Mutations in a nanobody modelled against the Hfx-Cass5 protein

The target was an integron cassette protein Hfx-Cass5 domain-containing protein from Shewanella.

Target sequence: MEVIERVEILENNQLIVVLASGGDPSYQYIYREAAEVNWDNNLKAFKSPPPREWSHSDWFHHIIKVAKNCSINLSLNNETTWVNIPNNVKEQMLVCKNT

Starting nanobody, numbered sequentially rather than by an antibody scheme: EVQLVESGGGLVQPGGSLRLSCAASGRTDSIDQMAWFRQAPGQEREFVAGINLLLNVELYADSVRGRFTNSRDNSKNTLYLQMNSLRAEDTAVYYCAAFELYTGPGSRDLDVSVYWGQGTLVTVSS

Co-folded model of the target and the binder:
């Protein structure tokens, strides 16, 4: 179980998912399961590219799924912080509510 | 593939309660999220309540928050919607949806599959 410390959209438009534990060296290999999802060891975060066709919520769901496929179970709690994420985008990240 | 079957709809008076069920079968271990949507005559389908199974979080539409509650029975692969304090405006066909998210290159058209049930009618009337 890996607790998400922070979800943030960076100034360069990349999405990061920061882990409270600081992660594990093996997370650097996540790119093997999905192109364009990388582990940033300085930020202690999984990171997307700047979105093209996908929204930030799509990239968030993708990161969660890729991590799960690598046996990394990400979780949120009441201490998770949301930086530069409008509330409507946060809701879309939590659950697919638009079809 | 995933098949969804809703049940539990019916006629109920305002203020009453119903419990909807959505039984999932097929490749159910691939389902990442589940949700209830509803559609009233002449209206577009709208989100009611959803659960993200990977993160174990829920979201409710403002119009139903505090009245409707999702629950899940993993042993039966069934999602429930407990609907309390029903109002005339809750009258609709309720659909269960399941979402399968794929790992792959970033194309929205190919990365999410949505499976729909046939729907169950809820009528709230005196």
């Amino acid at each position: 179980m890996e607790v998400i410390e922070r979800v943030e959209i960076l100034e360069n438009n990349q999405l990061i998912v920061v882990l409270a534990s600081g992660g594990d060296p093996s997370y650097q290999y996540i790119y093997r399961e999905a192109a364009e999802v990388n582990w940033d060891n300085n930020l202690k975060a999984f990171k997307s590219p700047p979105p093209r066709e996908w929204s930030h919520s799509d990239w968030f769901h993708h990161i969660i799924k890729v991590a799960k496929n690598c046996s990394i179970n990400l979780s949120l709690n009441n201490e998770t912080t949301w930086v530069n994420i409008p509330n409507n985008v946060k809701e879309q990240m939590l659950v697919c509510k638009n079809t | 593939e995933v098949q969804l079957v809703e049940s539990g709809g019916g006629l109920v008076q305002p203020g009453g309660s119903l419990r909807l069920s959505c039984a999932a079968s097929g490749r159910t271990d691939s389902i990442d999220q589940m949700a209830w949507f509803r559609q009233a005559p002449g209206q577009e389908r709208e989100f009611v309540a959803g659960i993200n199974l990977l993160l174990n979080v829920e979201l409710y539409a403002d119009s139903v928050r505090g009245r409707f509650t999702n629950s899940r029975d993993n042993s039966k692969n069934t999602l429930y919607l407990q609907m309390n304090s029903l109002r005339a405006e809750d009258t609709a066909v309720y659909y269960c949806a399941a979402f399968e998210l794929y790992t792959g290159p970033g194309s929205r058209d190919l990365d999410v599959s949505v499976y729909w049930g046939q729907g169950t009618l809820v009528t709230v009337s005196s």

All structures and outcomes here were computed, and none was tested by experiment.

The first mutant combined T103S and S107Y in CDR3 of the starting template. T103 had rested against the target's helical residues H62, K65 and V66, while S107 had no lasting contact. The pair was predicted to be neutral, so the template was unchanged. S103 hydrogen-bonded to target H62, and Y107 grazed target A34 and W54. These additions may have offset the packing lost with threonine's methyl group.

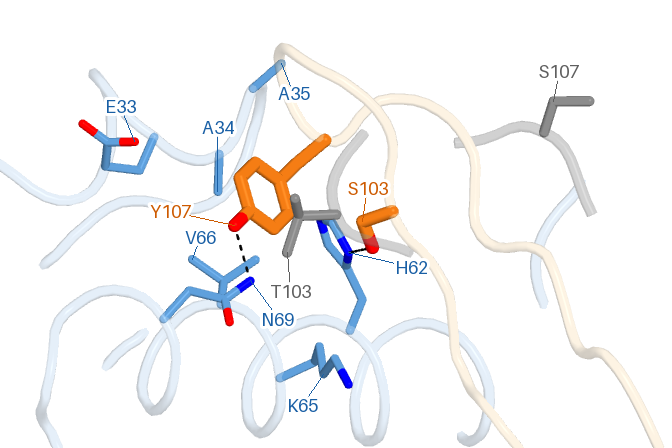
T103S and S107Y near target A34, H62, K65 and V66, with old side chains in gray, new ones in orange and target residues in blue. Only one of the repeated predictions is pictured each time, with dashes for its possible hydrogen bonds; a bond that most other predictions lack is treated as absent in the text.

L54F and L55V altered neighbouring leucines in CDR2. L54 had leaned on target I64, and L55 had nestled against target F60, I64 and L76. Computed binding went down sharply, and the mutant could not be placed reliably on the target. A bulky ring at 54, a shorter side chain at 55, or both may have spoiled the fit to this hydrophobic patch.

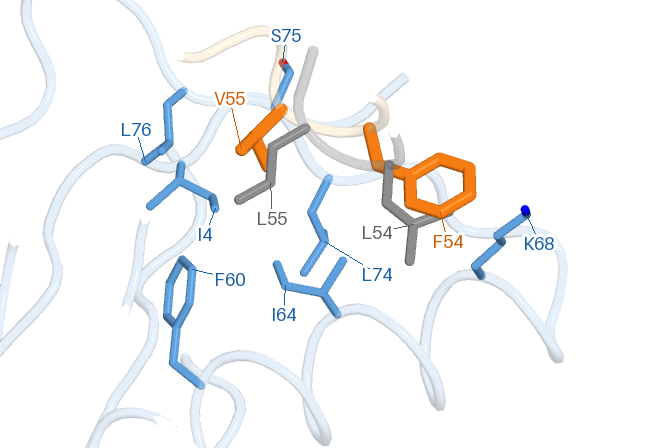
L54F and L55V with target F60, I64, K68 and L76.

Another CDR2 mutant paired L55V with I51H. Whereas L55 sat in the target's hydrophobic patch, I51 had only brushed target V95. The pair was predicted to be severely damaging, and again no dependable complex emerged. The shared mutation cast suspicion on L55V, although a polar histidine at 51 could also have disturbed the base of the loop.

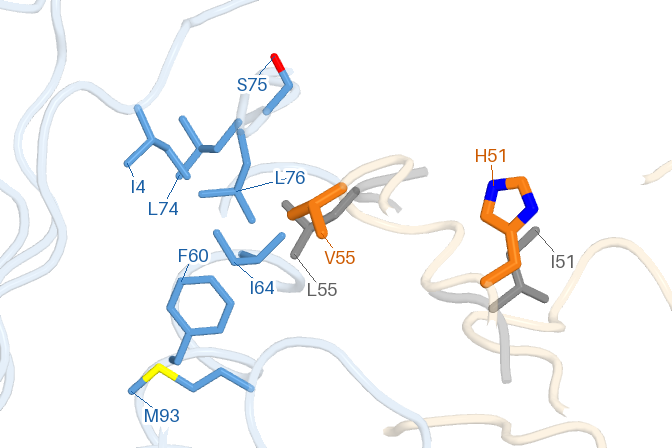
I51H and L55V with target F60, I64, L76 and M93.

L59M in CDR2 came with G104A and D111I in CDR3. L59 had lain against target E91 and V95, and the other two had no regular partner. This mutant underperformed in silico. M59 reached target L94 and K97 as well, A104 and I111 stayed clear of the target, and binder T103 lost touch with target V66. Methionine's flexibility or a shift in CDR3 might have outweighed the wider contact.

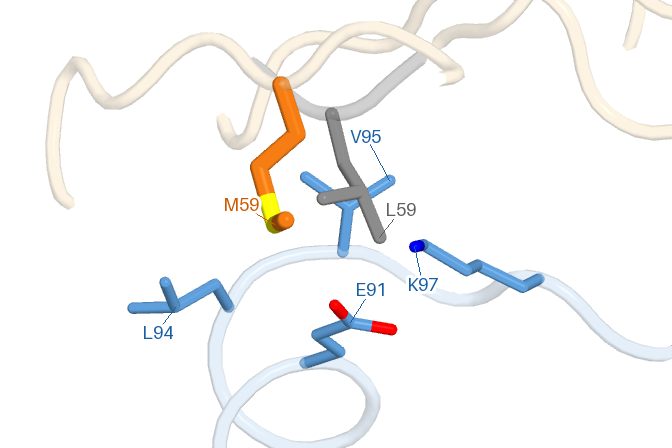
L59M with target E91, L94, V95 and K97.

F99K and T103V were made together in CDR3. F99 had pressed against C96 and T99 in the target's C-terminal tail, and T103 against target H62, K65 and V66. The combination was predicted to be beneficial and became the template. K99 kept the contact with target C96 and hydrogen-bonded to the backbone of target N98, while V103 retained threonine's partners. Binder Q33 no longer leaned on target V95. Lysine plausibly suited the tail's exposed backbone, and valine offered a threonine-like shape with a more hydrophobic surface, but their contributions could not be separated.

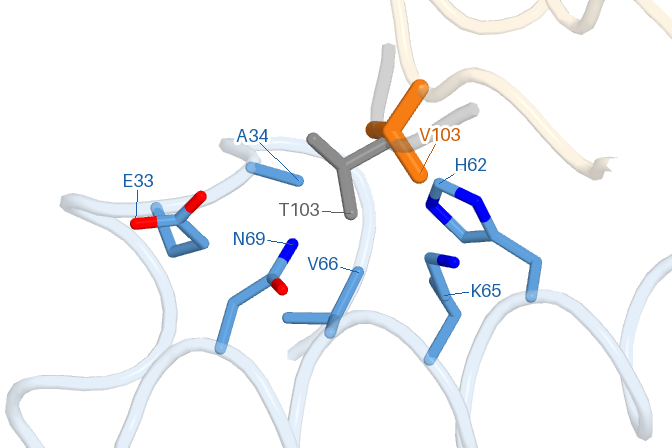
T103V with target H62, K65, V66 and N69.

V57I in CDR2 was joined by D109Y in CDR3. V57 had sat against target L76 and L94, while D109 had no persistent contact. The result was a much poorer predicted binder. I57 met the same leucines, and Y109 skimmed target W54. Binder Q33 regained target V95, but binder L59 lost target K97. Isoleucine's extra carbon may have nudged CDR2 out of place, though these small shifts did not explain so large a drop.

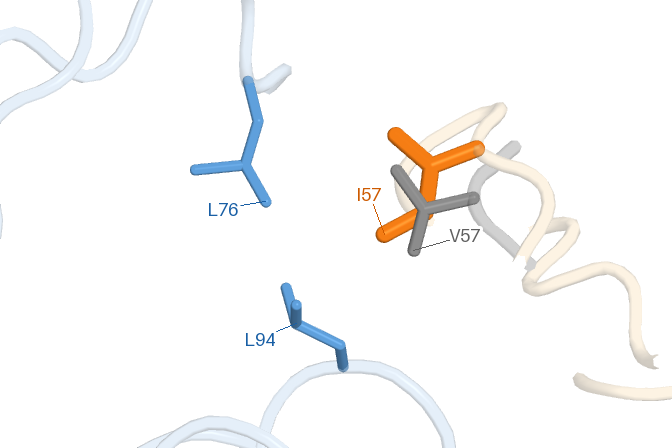
V57I with target L76 and L94.

L59F and S107G changed CDR2 and CDR3, respectively. In the template, L59 lay along target E91, V95 and K97, and the backbone of S107 hydrogen-bonded to target W54. The mutations were predicted to be strongly deleterious, leaving the binding position uncertain. A rigid ring may have fitted poorly at 59, or glycine may have loosened CDR3.

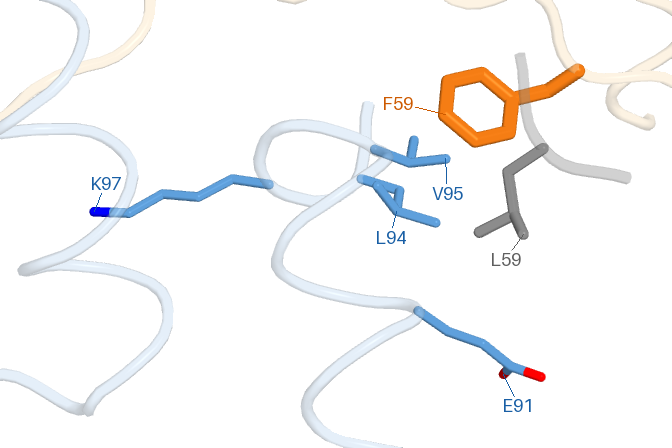
L59F with target E91, L94, V95 and K97.

L101I, D109Y and V112I all fell in CDR3. L101 had contacted target H61 and K65, whereas D109 and V112 had no stable partners. Computed binding went up, and all three were carried forward. I101 gave up target H61 but stayed against target K65 and formed a hydrogen bond to it through its own backbone. Y109 lightly touched target W54 and H62, and I112 grazed target C96. Branching close to the backbone at 101 may have helped shape the loop, though no mutation was isolated. Since D109Y could be part of an improvement, V57I became the likelier cause of the earlier loss.

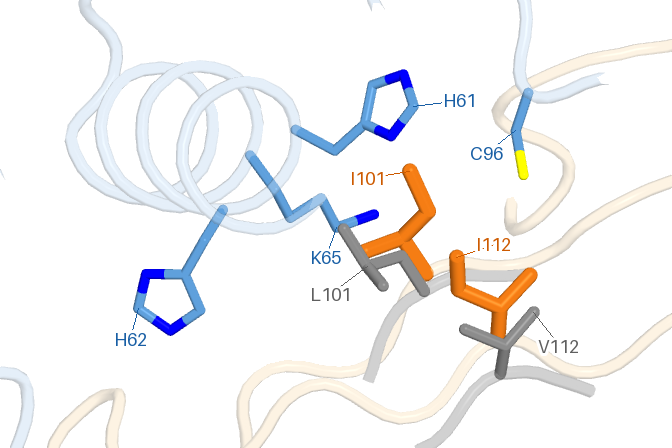
L101I and V112I with target H61, H62, K65 and C96.

V57I was then applied to this template alongside Y109F. V57 had bridged target L76 and L94, and Y109 had brushed target W54 and H62. Computed binding fell steeply. I57 kept only target L76, and the backbone of F109 hydrogen-bonded to target H62. Binder A35 and F37 gained target C96 and binder L59 gained target L94, but binder F37, F47 and L59 lost target T99, K97 and E91, respectively. This rearrangement suggested that isoleucine at 57 unsettled the target's C-terminal segment, although losing the tyrosine hydroxyl may also have mattered.

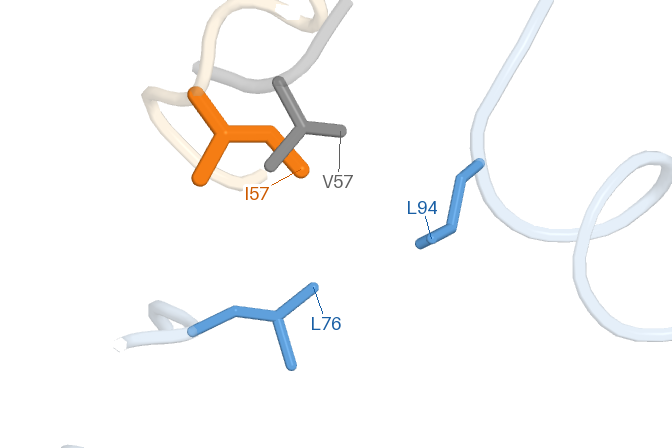
V57I with target L76 and L94.

S107K and Y109I changed the middle of CDR3. S107 now rested on target V66 with its backbone hydrogen-bonded to target H62, and Y109 lay lightly against target W54 and H62. The mutant was a poorer predicted binder. K107 preserved serine's contacts and added target Y31, I109 grazed only target W54, and binder R108 gained a salt bridge to target E36. The added contacts did not account for the decline, which might have reflected the extra positive charge or the missing aromatic ring.

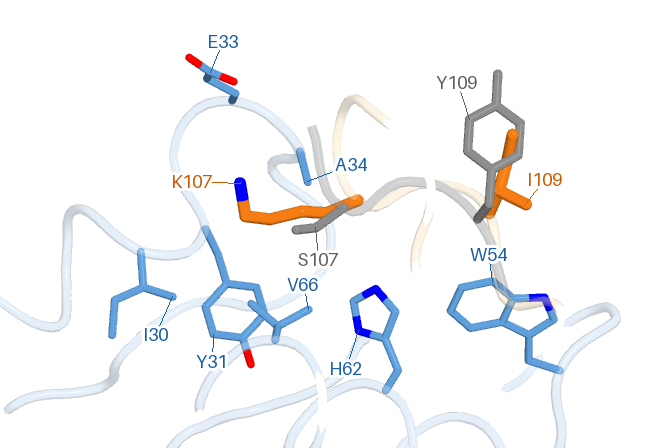
S107K and Y109I with target Y31, W54, H62 and V66.

S107N and Y109W replaced the same serine, next to target H62 and V66, and the same tyrosine, next to target W54 and H62. These mutations were predicted to be tolerated without a gain, so the template stayed. N107 made the contacts that lysine had, including target Y31, and both new residues hydrogen-bonded to target H62 through their backbones. An uncharged polar residue at 107 and an aromatic with a hydrogen-bond donor at 109 may have preserved what the loop needed.

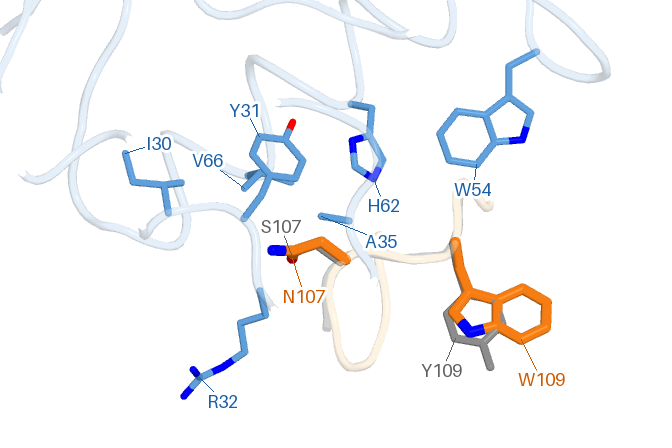
S107N and Y109W with target Y31, W54, H62 and V66.

L55V and Y109F were combined next. L55 had reached target F60, I64 and L76, while Y109 had only glancing contact with target W54 and H62. The mutant underperformed badly in silico. V55 kept target I64 and L76, forming a hydrogen bond between its backbone and that of L76, but no longer reached target F60. F109 touched what tyrosine had, and binder L59 lost target K97. Valine was probably too short for the patch, consistent with both earlier L55V mutants, though Y109F remained a possible contributor.

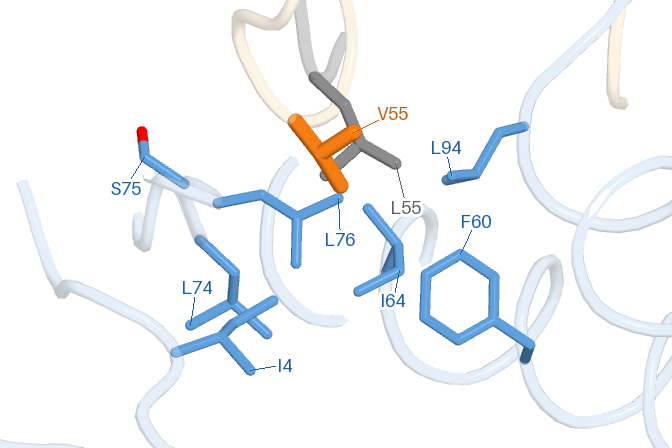
L55V with target F60, I64, L76 and L94.

I51T in CDR2 accompanied R108F in CDR3. I51 had skimmed target V95, and R108 had rested on target A34. Together they were predicted to be highly damaging. T51 made no lasting contact, while F108 remained on target A34. Binder Q33 gained a hydrogen bond to the backbone of target M93, and binder A35 and F37 met target C96. However, binder D32, F37 and F47 lost their packing against target K65, T99 and K97, respectively. A polar residue at 51 may have destabilized CDR2, as suspected for histidine, or removing arginine's charge near target E36 may have been costly.

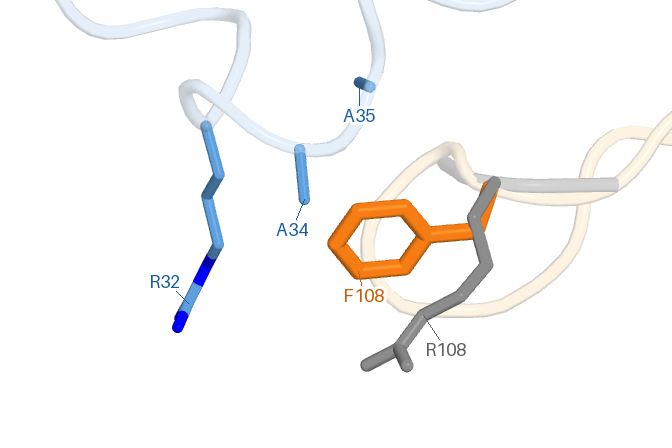
R108F with target R32, A34 and A35.

L59I in CDR2 was combined with Y109F and L110V in CDR3. L59 had contacted target E91, V95 and K97, Y109 had brushed target W54 and H62, and L110 had lain against target W54, D58 and H62. Computed binding dropped a long way. I59 lost target K97, V110 lost target D58, and F109 kept tyrosine's light contacts. Both leucine replacements seemed to sacrifice reach. Still, every Y109F mutant had fared very poorly, so the hydroxyl could have mattered in a way the contacts did not reveal.

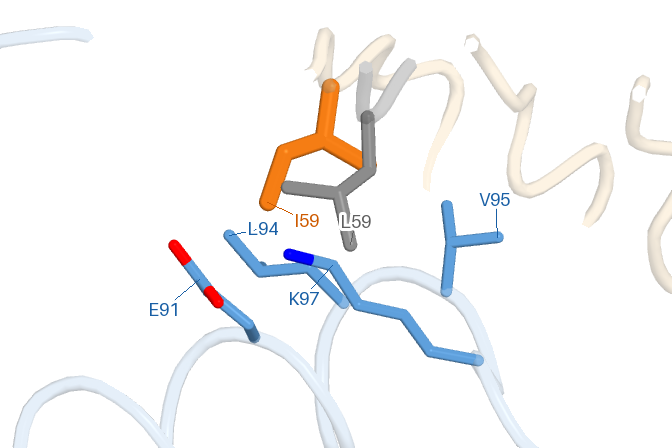
L59I with target E91, L94, V95 and K97.

L53F in CDR2 and V114A in CDR3 changed peripheral residues. L53 had no steady partner, and V114 had just grazed target T99. The pair was predicted to be advantageous and was taken into the template. Neither new residue held a contact with the target, but CDR3 engaged it differently. Binder P105 and R108 formed hydrogen bonds from their backbones to those of target R32 and A34, respectively, and R108 made a salt bridge to target E36. In exchange, binder S107 and L110 let go of target H62, and R108 stopped packing against target A34. The benefit was probably indirect, through loop conformation, and could not be assigned to either mutation.

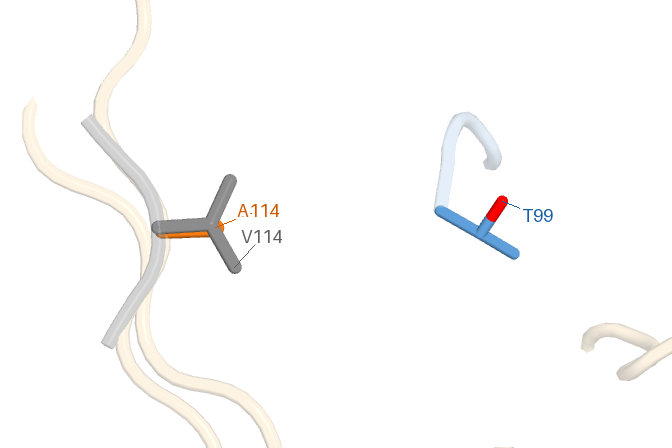
V114A with target T99.

V103E and P105Q were introduced in CDR3. V103 had sat against target H62, K65 and V66, and P105 had shared a backbone hydrogen bond with target R32. The mutations were predicted to be deleterious. E103 kept only target H62, and Q105 had no stable contact. Binder R108 lost its hydrogen bond to target A34 and its packing on target W54, though it also moved away from the positively charged target R52. Glutamate probably suited the surface around target V66 less well than the small, uncharged residues had, and removing proline may have relaxed the loop.

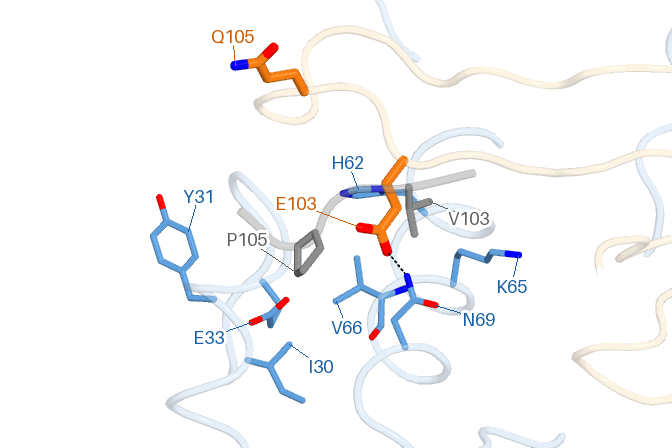
V103E and P105Q with target Y31, H62, K65 and V66.

G50K in CDR2 was paired with S107K in CDR3. G50 had marginal contact with target V95, and S107 with target A34, A35 and H62. This was a far poorer predicted binder, with no reliably modelled complex. Lysine at 107 had previously accompanied a milder loss, so a long, charged side chain crowding the space beside target V95 made G50K the likelier main cause.

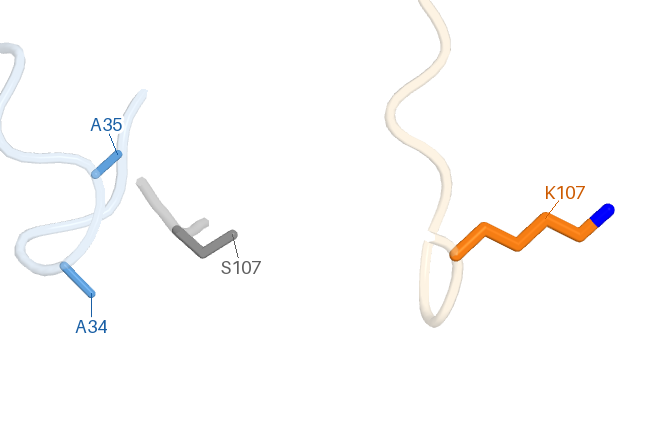
S107K overlaid on the template's pose, with target A34 and A35.

L54A and L55Y changed the CDR2 leucine pair. L54 had contacted target I64 and K68, and L55 target F60, I64 and L76. Computed binding went down drastically, and the mutant found no convincing position on the target. Alanine likely removed useful hydrophobic surface, while tyrosine may have been too large and polar for the patch.

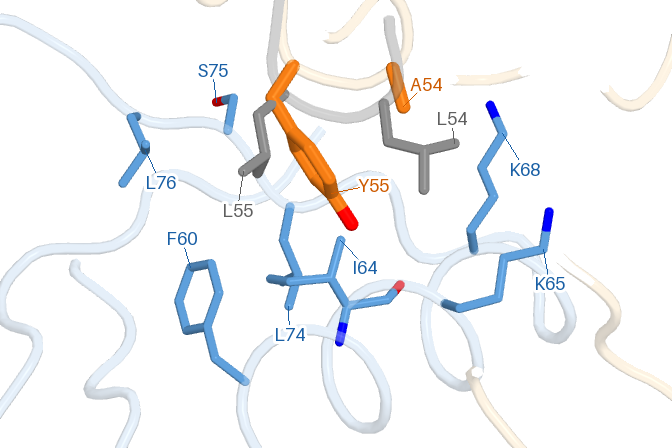
L54A and L55Y overlaid on the template's pose, with target F60, I64, K68 and L76.

The best design carried L53F, F99K, L101I, T103V, D109Y, V112I and V114A. It was a far better predicted binder than the start, and its interface was modelled with confidence.

Final sequence: EVQLVESGGGLVQPGGSLRLSCAASGRTDSIDQMAWFRQAPGQEREFVAGINFLLNVELYADSVRGRFTNSRDNSKNTLYLQMNSLRAEDTAVYYCAAKEIYVGPGSRYLDISAYWGQGTLVTVSS

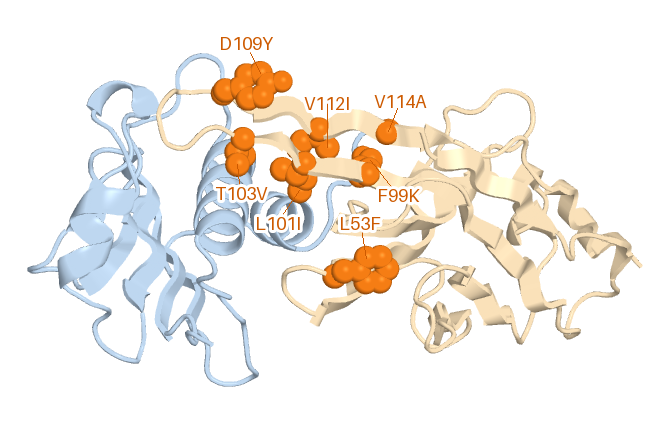
The whole final complex, with the target in pale blue, the binder in pale orange and side chains that differ from the start as orange spheres.

The predictions favored closely fitted aliphatic side chains in CDR2: binder L54 and L55 on the target patch of F60, I64, K68 and L76, V57 between target L76 and L94, and L59 along target E91, V95 and K97. Every mutant that altered one of these lost computed binding, even with conservative replacements, though always alongside other mutations. The target's C-terminal segment was held by hydrogen bonds to its backbone from binder Q33, N52 and K99, and by packing from framework F37, R45, F47 and W116.

On the target helix bearing H62, K65 and V66, the predictions favored branched hydrophobic residues at binder 101 and 103, with binder D32 forming a salt bridge to target K65. Further along CDR3, they favored P105 against the backbone of target R32, arginine at 108 to pair with target E36 and E53 and lie on target W54 and W59, tyrosine or tryptophan at 109, and leucine at 110 against target W54 and D58. Besides resizing the CDR2 contacts, the changes to avoid on this computed evidence were a large side chain at binder 50, polar residues at 51, glutamate at 103, lysine or glycine at 107 and phenylalanine at 109, none of which was tested alone.